# Side-chain requirements of a minibinder for an Acinetobacter integrase

A surface that mixes charged groups, exposed nonpolar side chains and loop backbone poses a chemical problem: a binder must cover the oily parts while replacing the water it strips from the polar ones. The target here, a site-specific integrase from Acinetobacter, presents such a surface to an 80-residue helical minibinder. All structures and binding effects described are computed, and none is measured.

Target sequence: IGCTVDFRCRLVHLEIILLKKPSRTALCNKAILNWLKEKYIADYPIVYWYFVVAFWTGCRPSEIIALTWQDVDFLNKQIYINKGRVNGVQQETTKTNKARFVDLNDFAFEAFQQLRLLTYLKYEHVFICDETGKEFTTQKSLSEKFVASLKANGIRYRPAYNTRHTYATVCLMNGLNPVYVASQLGHSLVMLMKRYAKWINSDKNKEEIAKISNSAKIVPKEKGIKLCI

Starting binder: SKKLKKEIEELQEKSEELIKELKSFKDHPDIKAILDEAEYRKDMIEKFMKKSNDEKQIIRLLKRLVRFLEKQIKKIKEEQ

Predicted structure:
Amino acid sequence: IGCTVDFRCRLVHLEIILLKKPSRTALCNKAILNWLKEKYIADYPIVYWYFVVAFWTGCRPSEIIALTWQDVDFLNKQIYINKGRVNGVQQETTKTNKARFVDLNDFAFEAFQQLRLLTYLKYEHVFICDETGKEFTTQKSLSEKFVASLKANGIRYRPAYNTRHTYATVCLMNGLNPVYVASQLGHSLVMLMKRYAKWINSDKNKEEIAKISNSAKIVPKEKGIKLCI
Amino acid sequence: SKKLKKEIEELQEKSEELIKELKSFKDHPDIKAILDEAEYRKDMIEKFMKKSNDEKQIIRLLKRLVRFLEKQIKKIKEEQ
């Protein structure tokens, strides 16, 4: 309950239901990412691409800064989330949180392609602090940059992990399967439904039920009898 | 050093052997993508070697390539 509803989040949700696209949440993400791009892409590109990954995977900041190049699968467009860094200490997430594979959409995949040009050849970690030349030990400096981006865009304070909440919302509003979204975020389905039930798009109900009728029509016309044998 | 240069040569030879073995699975549906990624990594390492004498970094990158190749071969064999 201490993480309870920002009134603006509720208003944005209502507008999204009524207006369809672009969502209010997506508009806020665009403004924040554009500001971060203008600020950081030239001199601190790793910082910019970190935020692209955070916004477009919904991974926890501690999980993102812990990524190594072993965790990135360019063939399957996936990352493996199995560890995190808290207060300079790497923690195995497999003992308290199950490891998971996170699929990369086009925006997140581009970020890893760009990061590969920046850190792959010299480092084991994906994300390197430009000032120290070493992996991030904490998310503190990144969280401060996120808060600065909120201020610059007239957006009320939110903690850095809000990118995870925002990503979940965007996924559900675009009709992604809630079981799939839960698996990507490392949430139980019950927890996801409790937090985000309003964003499950009921306009898709007719399309969902039509899938049953369409599956019967998809039987190969040429030799459908062979498949039934 | 001579030890490091020898290790580099051994890793390059190992990677070539693994690429050859990968090519023997030419009917695998993902083989083109796997070989394209392997070639991309190999090209990056070769470009790095032209610009740098950091033998420890070269070894690290070659070991990463070898591990990638070994993983793909193991995965393909397990599917059979």
């Amino acid at each position: 309950i201490g993480c309870t509803v920002d009134f603006r989040c509720r208003l944005v949700h209502l507008e999204i239901i009524l207006l369809k696209k672009p969502s209010r949440t997506a508009l806020c993400n665009k403004a924040i990412l554009n500001w971060l791009k203008e600020k950081y892409i030239a001199d601190y590109p790793i910082v910019y691409w970190y935020f692209v990954v955070a916004f477009w995977t919904g991974c926890r900041p501690s999980e993102i800064i812990a990524l190594t190049w072993q965790d990135v699968d360019f063939l399957n467009k996936q990352i493996y989330i199995n560890k995190g860094r808290v207060n300079g200490v790497q923690q195995e997430t497999t003992k308290t949180n199950k490891a998971r594979f996170v699929d990369l959409n086009d925006f997140a995949f581009e970020a890893f392609q760009q990061l590969r040009l920046l850190t792959y050849l010299k480092y084991e970690h994906v994300f390197i602090c430009d000032e120290t030349g070493k992996e991030f030990t904490t998310q503190k400096s990144l969280s401060e940059k996120f808060v600065a981006s909120l201020k610059a865009n007239g957006i009320r304070y939110r903690p850095a992990y809000n990118t995870r909440h925002t990503y979940a919302t965007v996924c559900l509003m675009n009709g992604l399967n809630p079981v799939y979204v839960a698996s990507q975020l490392g949430h139980s389905l019950v927890m996801l439904m409790k937090r985000y039930a309003k964003w499950i798009n009921s306009d898709k109900n007719k399309e969902e039920i039509a899938k049953i009728s369409n599956s019967a029509k998809i039987v190969p016309k040429e030799k459908g009898i062979k498949l039934c044998i | 050093s001579k030890k490091l240069k020898k290790e580099i040569e051994e890793l390059q030879e190992k990677s070539e052997e693994l690429i050859k073995e990968l090519k023997s699975f030419k009917d695998h549906p993902d083989i083109k993508a796997i070989l394209d990624e392997a070639e991309y990594r190999k090209d990056m390492i070769e470009k790095f070697m032209k610009k740098s004498n950091d033998e420890k970094q070269i070894i690290r990158l070659l070991k990463r390539l070898v591990r990638f190749l070994e993983k793909q071969i193991k995965k393909i064999k397990e599917e059979q």

On binder helix 2, E37, Y40 and R41 gather around target R116, while M44 and F48 rest on target Y120 and L121, respectively. On helix 3, Q57, R60 and R64 hydrogen-bond to the target backbone between Y120 and Y123, L61 meets target L121, and F68 meets target L75.

Edits always refer to the binder. Each mutant is compared with the parent sequence, meaning the best design up to that point.

## Helix 2 against target R116, Y120 and L121

If the binder is given R41Q+M44R, it will likely bind the target worse. Binder Q41 removes a like charge beside target R116, but R44 trades the methionine's contact with target Y120 for one with L121. A new positive charge on this largely nonpolar patch may be costly, although this mutant alone cannot separate the edits.

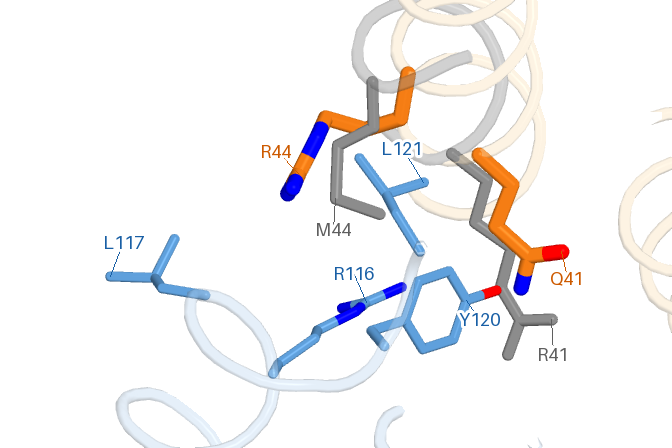
R41Q+M44R near target R116, L117, Y120 and L121, with old side chains in gray, new ones in orange and target residues in blue. In every panel, a dashed line is a polar contact in that particular model; the text counts only contacts that most of the models share.

Modeling suggests that, with E46D+F48Y, the binder roughly retains its affinity. Neither acid at binder position 46 makes a lasting target contact, and tyrosine at 48 lies against target L121 as phenylalanine does. The parent sequence is kept.

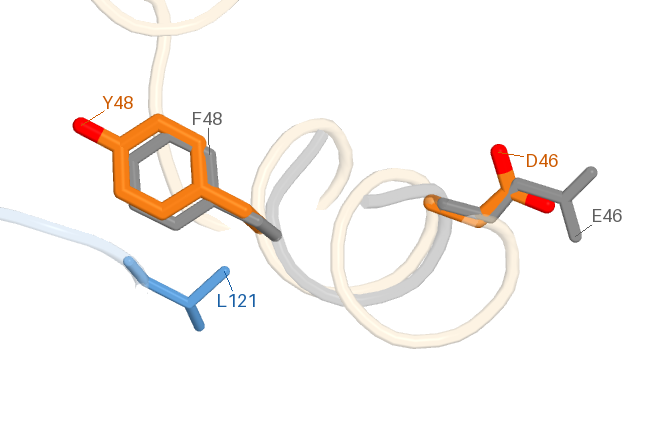
E46D+F48Y, shown with target L121.

E37K yields a binder predicted to grip the target far less firmly than the parent sequence. Binder E37 forms a salt bridge with target R116 and leans on target L75. Lysine reverses the charge, plausibly turning attraction into repulsion, and the complex can no longer be modelled reliably.

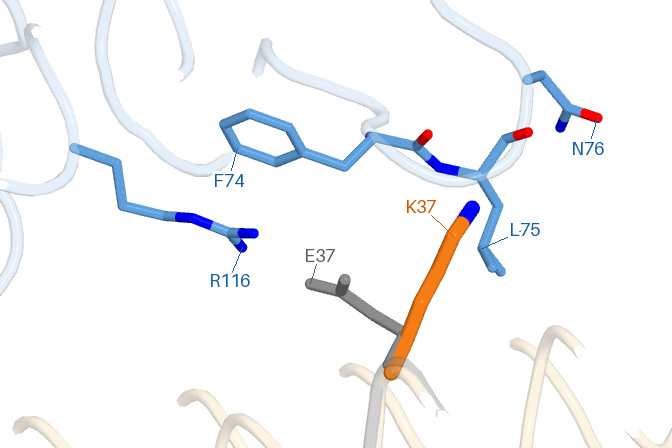
E37K laid onto the parent's pose, with target F74, L75, N76 and R116.

Evaluated next, E37M greatly hurts predicted binding and again leaves the binder's placement uncertain. Methionine could in principle cover target L75, but it cannot pair with target R116. Since a neutral replacement also fares badly, loss of the carboxylate is the likely shared cause.

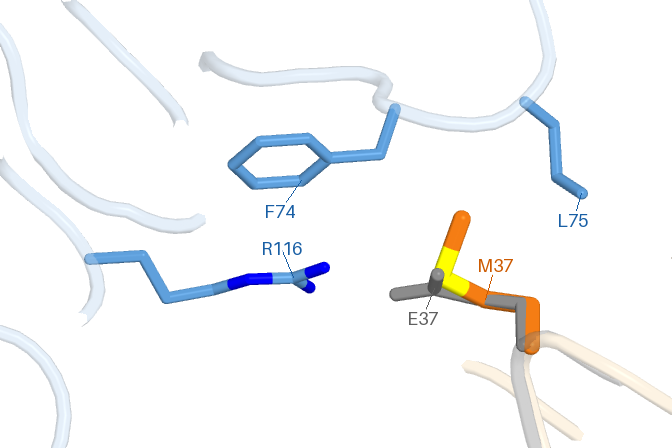
E37M laid onto the parent's pose, with target F74, L75 and R116.

Under F48Y+R67G, computed binding is essentially unaffected. Binder Y48 stays on target L121, and G67, on helix 3, gives up only a glancing approach to target Q70. Hydrogen bonds from binder Q57 and R60 to the backbone of target K122 and L121, respectively, also disappear without evident net cost. Neither edit is adopted here.

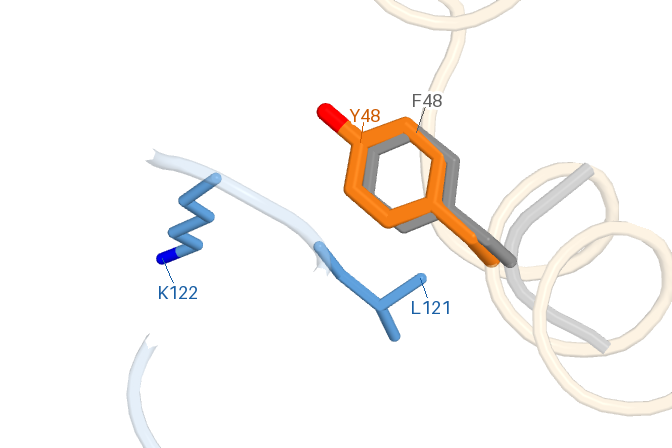
F48Y beside target L121 and K122.

For R41Q alone, the predicted verdict is an improved binder. Glutamine only grazes target R116 and Y120, so the gain probably comes from relieving repulsion between the binder and target arginines. It comes despite loss of the same backbone bonds as in the preceding mutant, and it points to M44R as the liability in the earlier pair. R41Q enters the parent sequence.

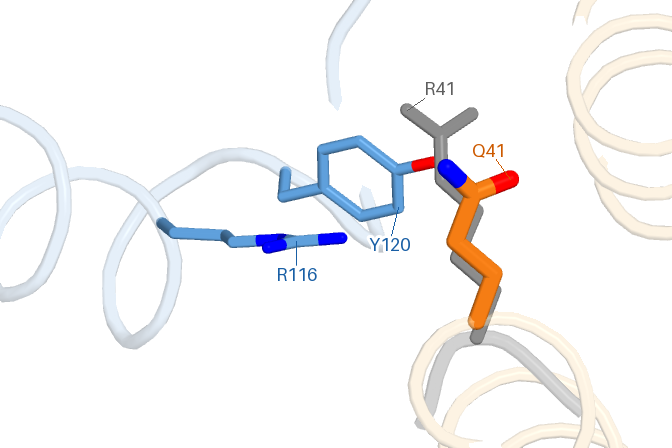
R41Q beside target R116 and Y120.

## Both helices and the target's 120–124 segment

Given E37D+R64H, the binder will likely bind far worse. In the parent, binder E37 pairs with target R116, while binder R64 lies against target W69 and Y120 and bonds to the backbone of Y120 and Y123. Both replacements are shorter and may fail to reach, but the mutant has no dependable pose, and neither edit can be blamed individually.

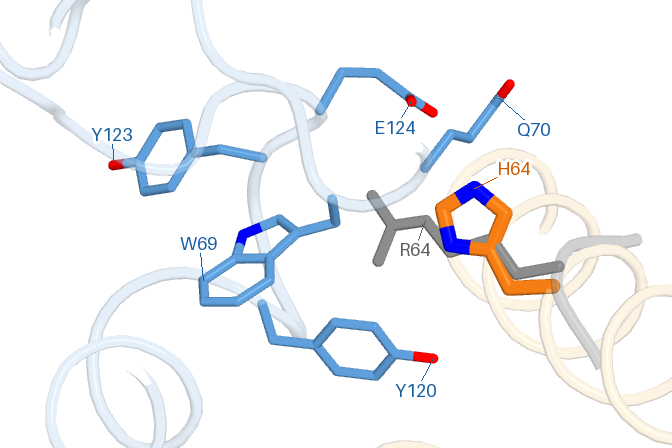
R64H with target W69, Q70, Y120, Y123 and E124.

Modeling indicates a large loss of affinity upon Y40F+L61M. Before the edits, binder Y40 rests on target R116, and binder L61 on target Y120 and L121. Removing a hydroxyl and exchanging a branched side chain for a flexible one look conservative, yet no trustworthy arrangement emerges, and the contacts do not explain why.

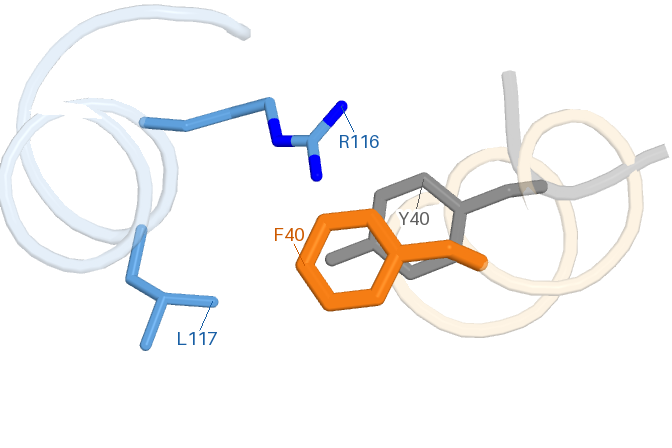
Y40F with target R116 and L117.

F48Y+Q57N yields a binder expected to grip the target more firmly. Binder Y48 remains on target L121, and the shorter amide of N57 keeps the current parent's bond to that residue's backbone while leaving target K122. Elsewhere, binder R60 regains its bond to the target L121 backbone and settles against target E124, binder E37 returns to target L75, and binder L61 loses touch with target Y120.

The gain may reflect a subtle reseating of the interface. Earlier pairs containing F48Y are neutral, which hints at a role for Q57N, but no mutant isolates it. Both edits join R41Q in the parent sequence.

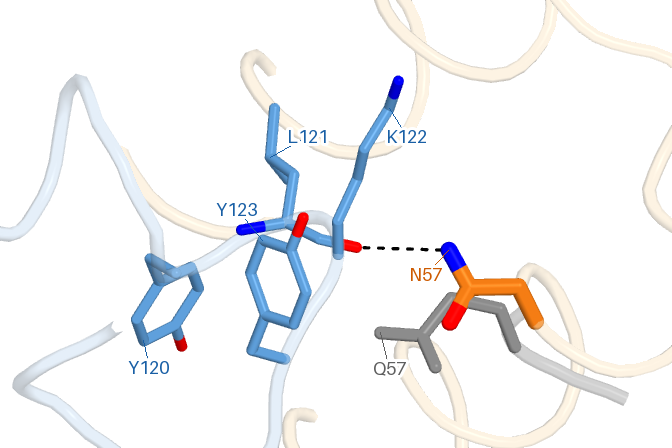
Q57N with target Y120, L121, K122 and Y123.

On evaluation, E37F+R60Y severely hurts modelled binding. Aromatic rings replace the charges that link binder E37 to target R116 and binder R60 to target E124, and the binder cannot be placed with confidence. The result fits the other losses at binder position 37, leaving the share due to R60Y unknown.

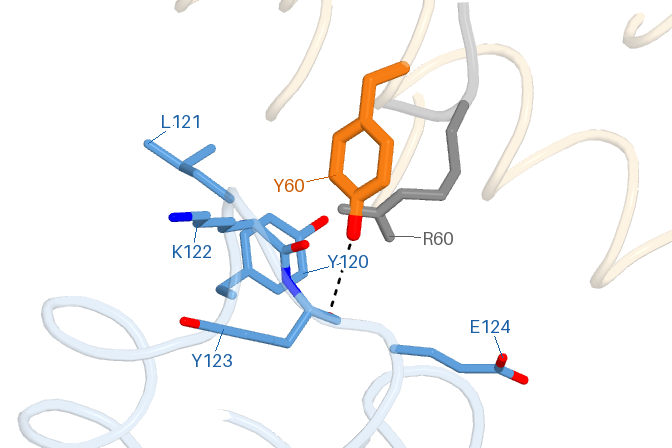
R60Y with target Y120, L121, K122, Y123 and E124.

## The surfaces around target L75 and Y120

Under I34R+F68R, predicted binding is far worse. Binder R34 still touches target L75, but R68 leaves that leucine to hydrogen-bond with the backbone of target W69 and V72. Binder E37 and Q72 also lose contact with target L75. The new polar bonds apparently cannot repay the loss of nonpolar cover, though the edits are not tested apart.

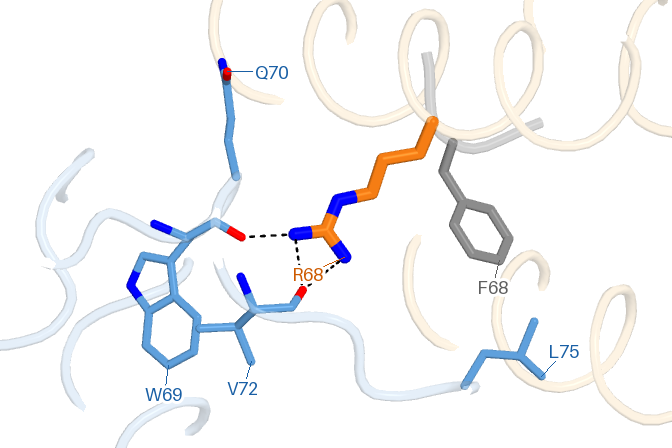
F68R with target W69, Q70, V72 and L75.

The computed verdict on Q41V is a roughly equivalent binder. Valine settles against target Y120, which glutamine merely brushes, yet brings no clear benefit. This suggests that shedding the positive charge matters more at binder position 41 than adding contact. The parent sequence keeps Q41.

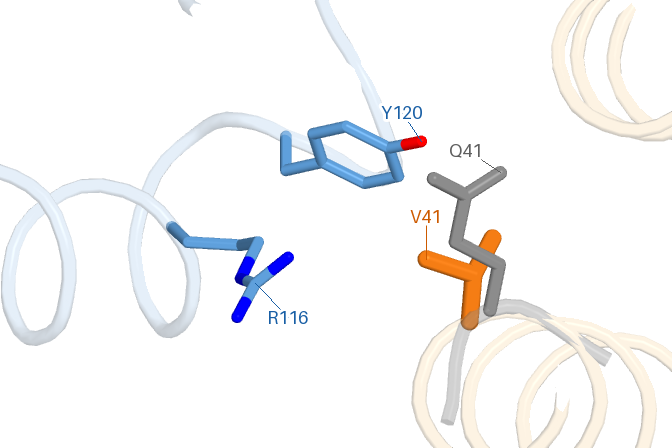
Q41V beside target R116 and Y120.

If the binder receives Q41Y+M44K, it is expected to bind far worse. Binder Y41 hydrogen-bonds to target R116 and lies against both R116 and Y120. However, K44 abandons the methionine's contacts with those same residues and only skims target L121. Binder I34, Y48 and R60 also lose their packing against target L75, L121 and E124, respectively. As with M44R, a cation at position 44 is a plausible cause, although the bulky tyrosine may contribute.

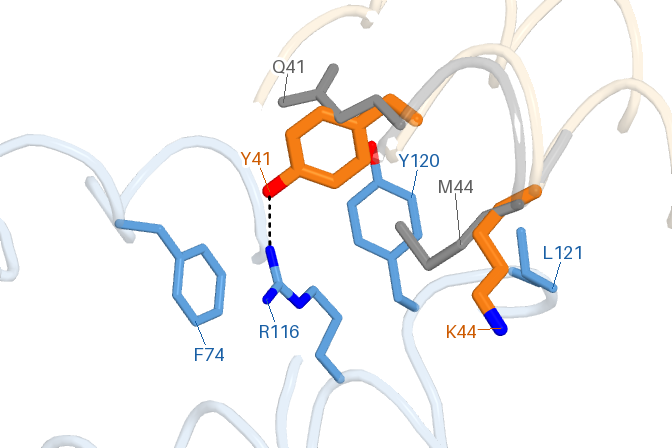
Q41Y+M44K with target F74, R116, Y120 and L121.

Modeling suggests that the binder loses affinity upon R64E. The arginine rests on target Y120, bonds to the backbone of Y120 and Y123, and forms a salt bridge with target E124. Glutamate makes only faint contact with target Q70 and Y120, presumably because it can neither donate those bonds nor pair with an acid. Binder R60 also loses its bridge to target E124 and shifts its backbone bond from target L121 to Y120.

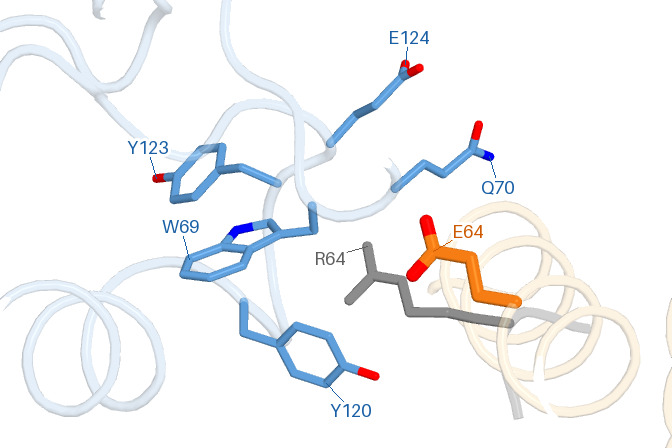
R64E with target W69, Q70, Y120, Y123 and E124.

## The binder's aromatic side chains

Y48L+F68E yields a binder predicted to hold the target far less firmly. Leucine at binder position 48 still meets target L121, whereas E68 loses the phenylalanine's contact with target L75 and finds no stable substitute. Binder R60 gains a bond to the target K122 backbone, evidently too little to compensate. Uncovering target L75 would also fit the mutant containing F68R, but a cost from Y48L cannot be excluded.

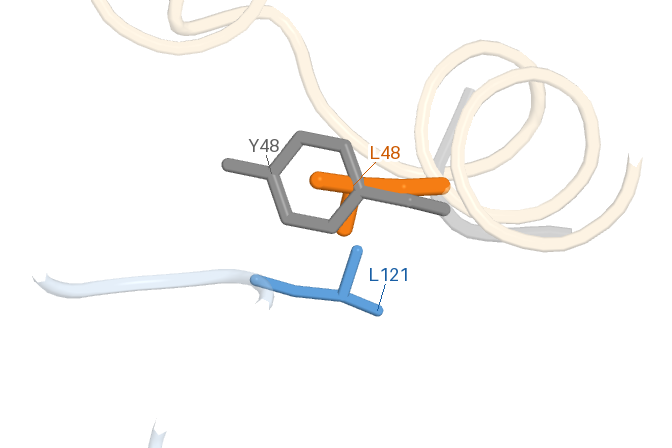
Y48L beside target L121.

Evaluated alone, Y40D hurts predicted binding. The tyrosine lies along target R116, while aspartate makes no persistent target contact despite its complementary charge. It is probably too short to replace the ring's broad surface. A ring may not be the whole requirement, since the mutant containing Y40F also fares poorly.

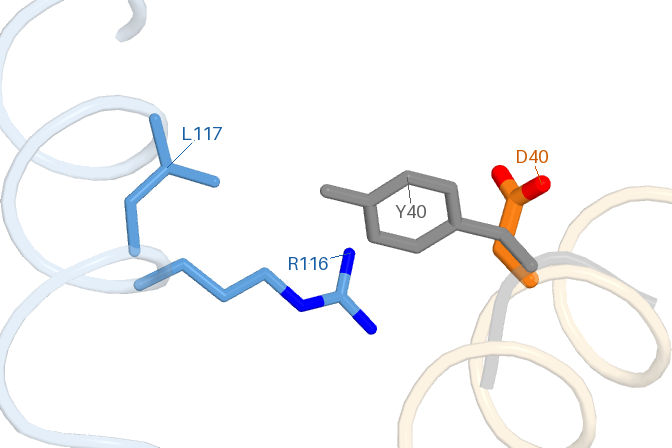
Y40D with target R116 and L117.

## The interface as a whole

The best design overall carries R41Q+F48Y+Q57N. It is predicted to bind far better than the starting binder, and its interface is modelled with confidence.

Final binder: SKKLKKEIEELQEKSEELIKELKSFKDHPDIKAILDEAEYQKDMIEKYMKKSNDEKNIIRLLKRLVRFLEKQIKKIKEEQ

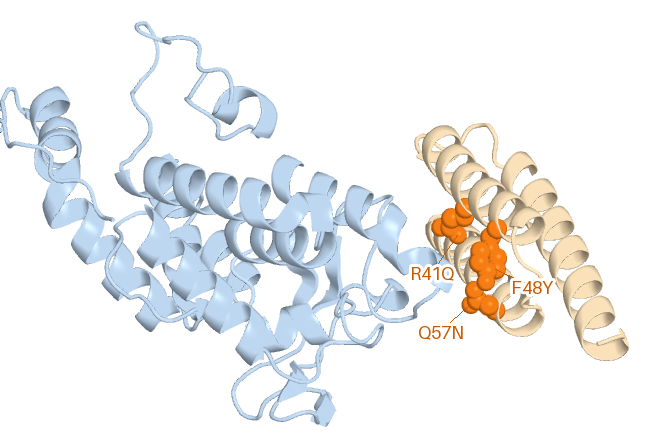
The final complex, with the target in pale blue, the binder in pale orange and the side chains that differ from the start as orange spheres.

Around target R116, the predictions favor a glutamate at binder position 37, a tyrosine at 40 and a modest, uncharged residue such as glutamine or valine at 41. They favor nonpolar cover for target L75 from binder I34 and F68, with Q72 alongside, and for target Y120 and L121 from binder M44, L61 and an aromatic ring at 48. Along the target's 120–124 segment, the favored binder bonds to the backbone through N57, R60 and R64, with both arginines also pairing with target E124.

The predictions disfavor replacing binder E37, placing a positive charge at 41 or 44, and putting an acid at 40 or 64. On the weaker evidence of paired edits, they also argue against charged replacements for binder I34 and F68, and against assuming that conservative edits such as Y40F+L61M are harmless.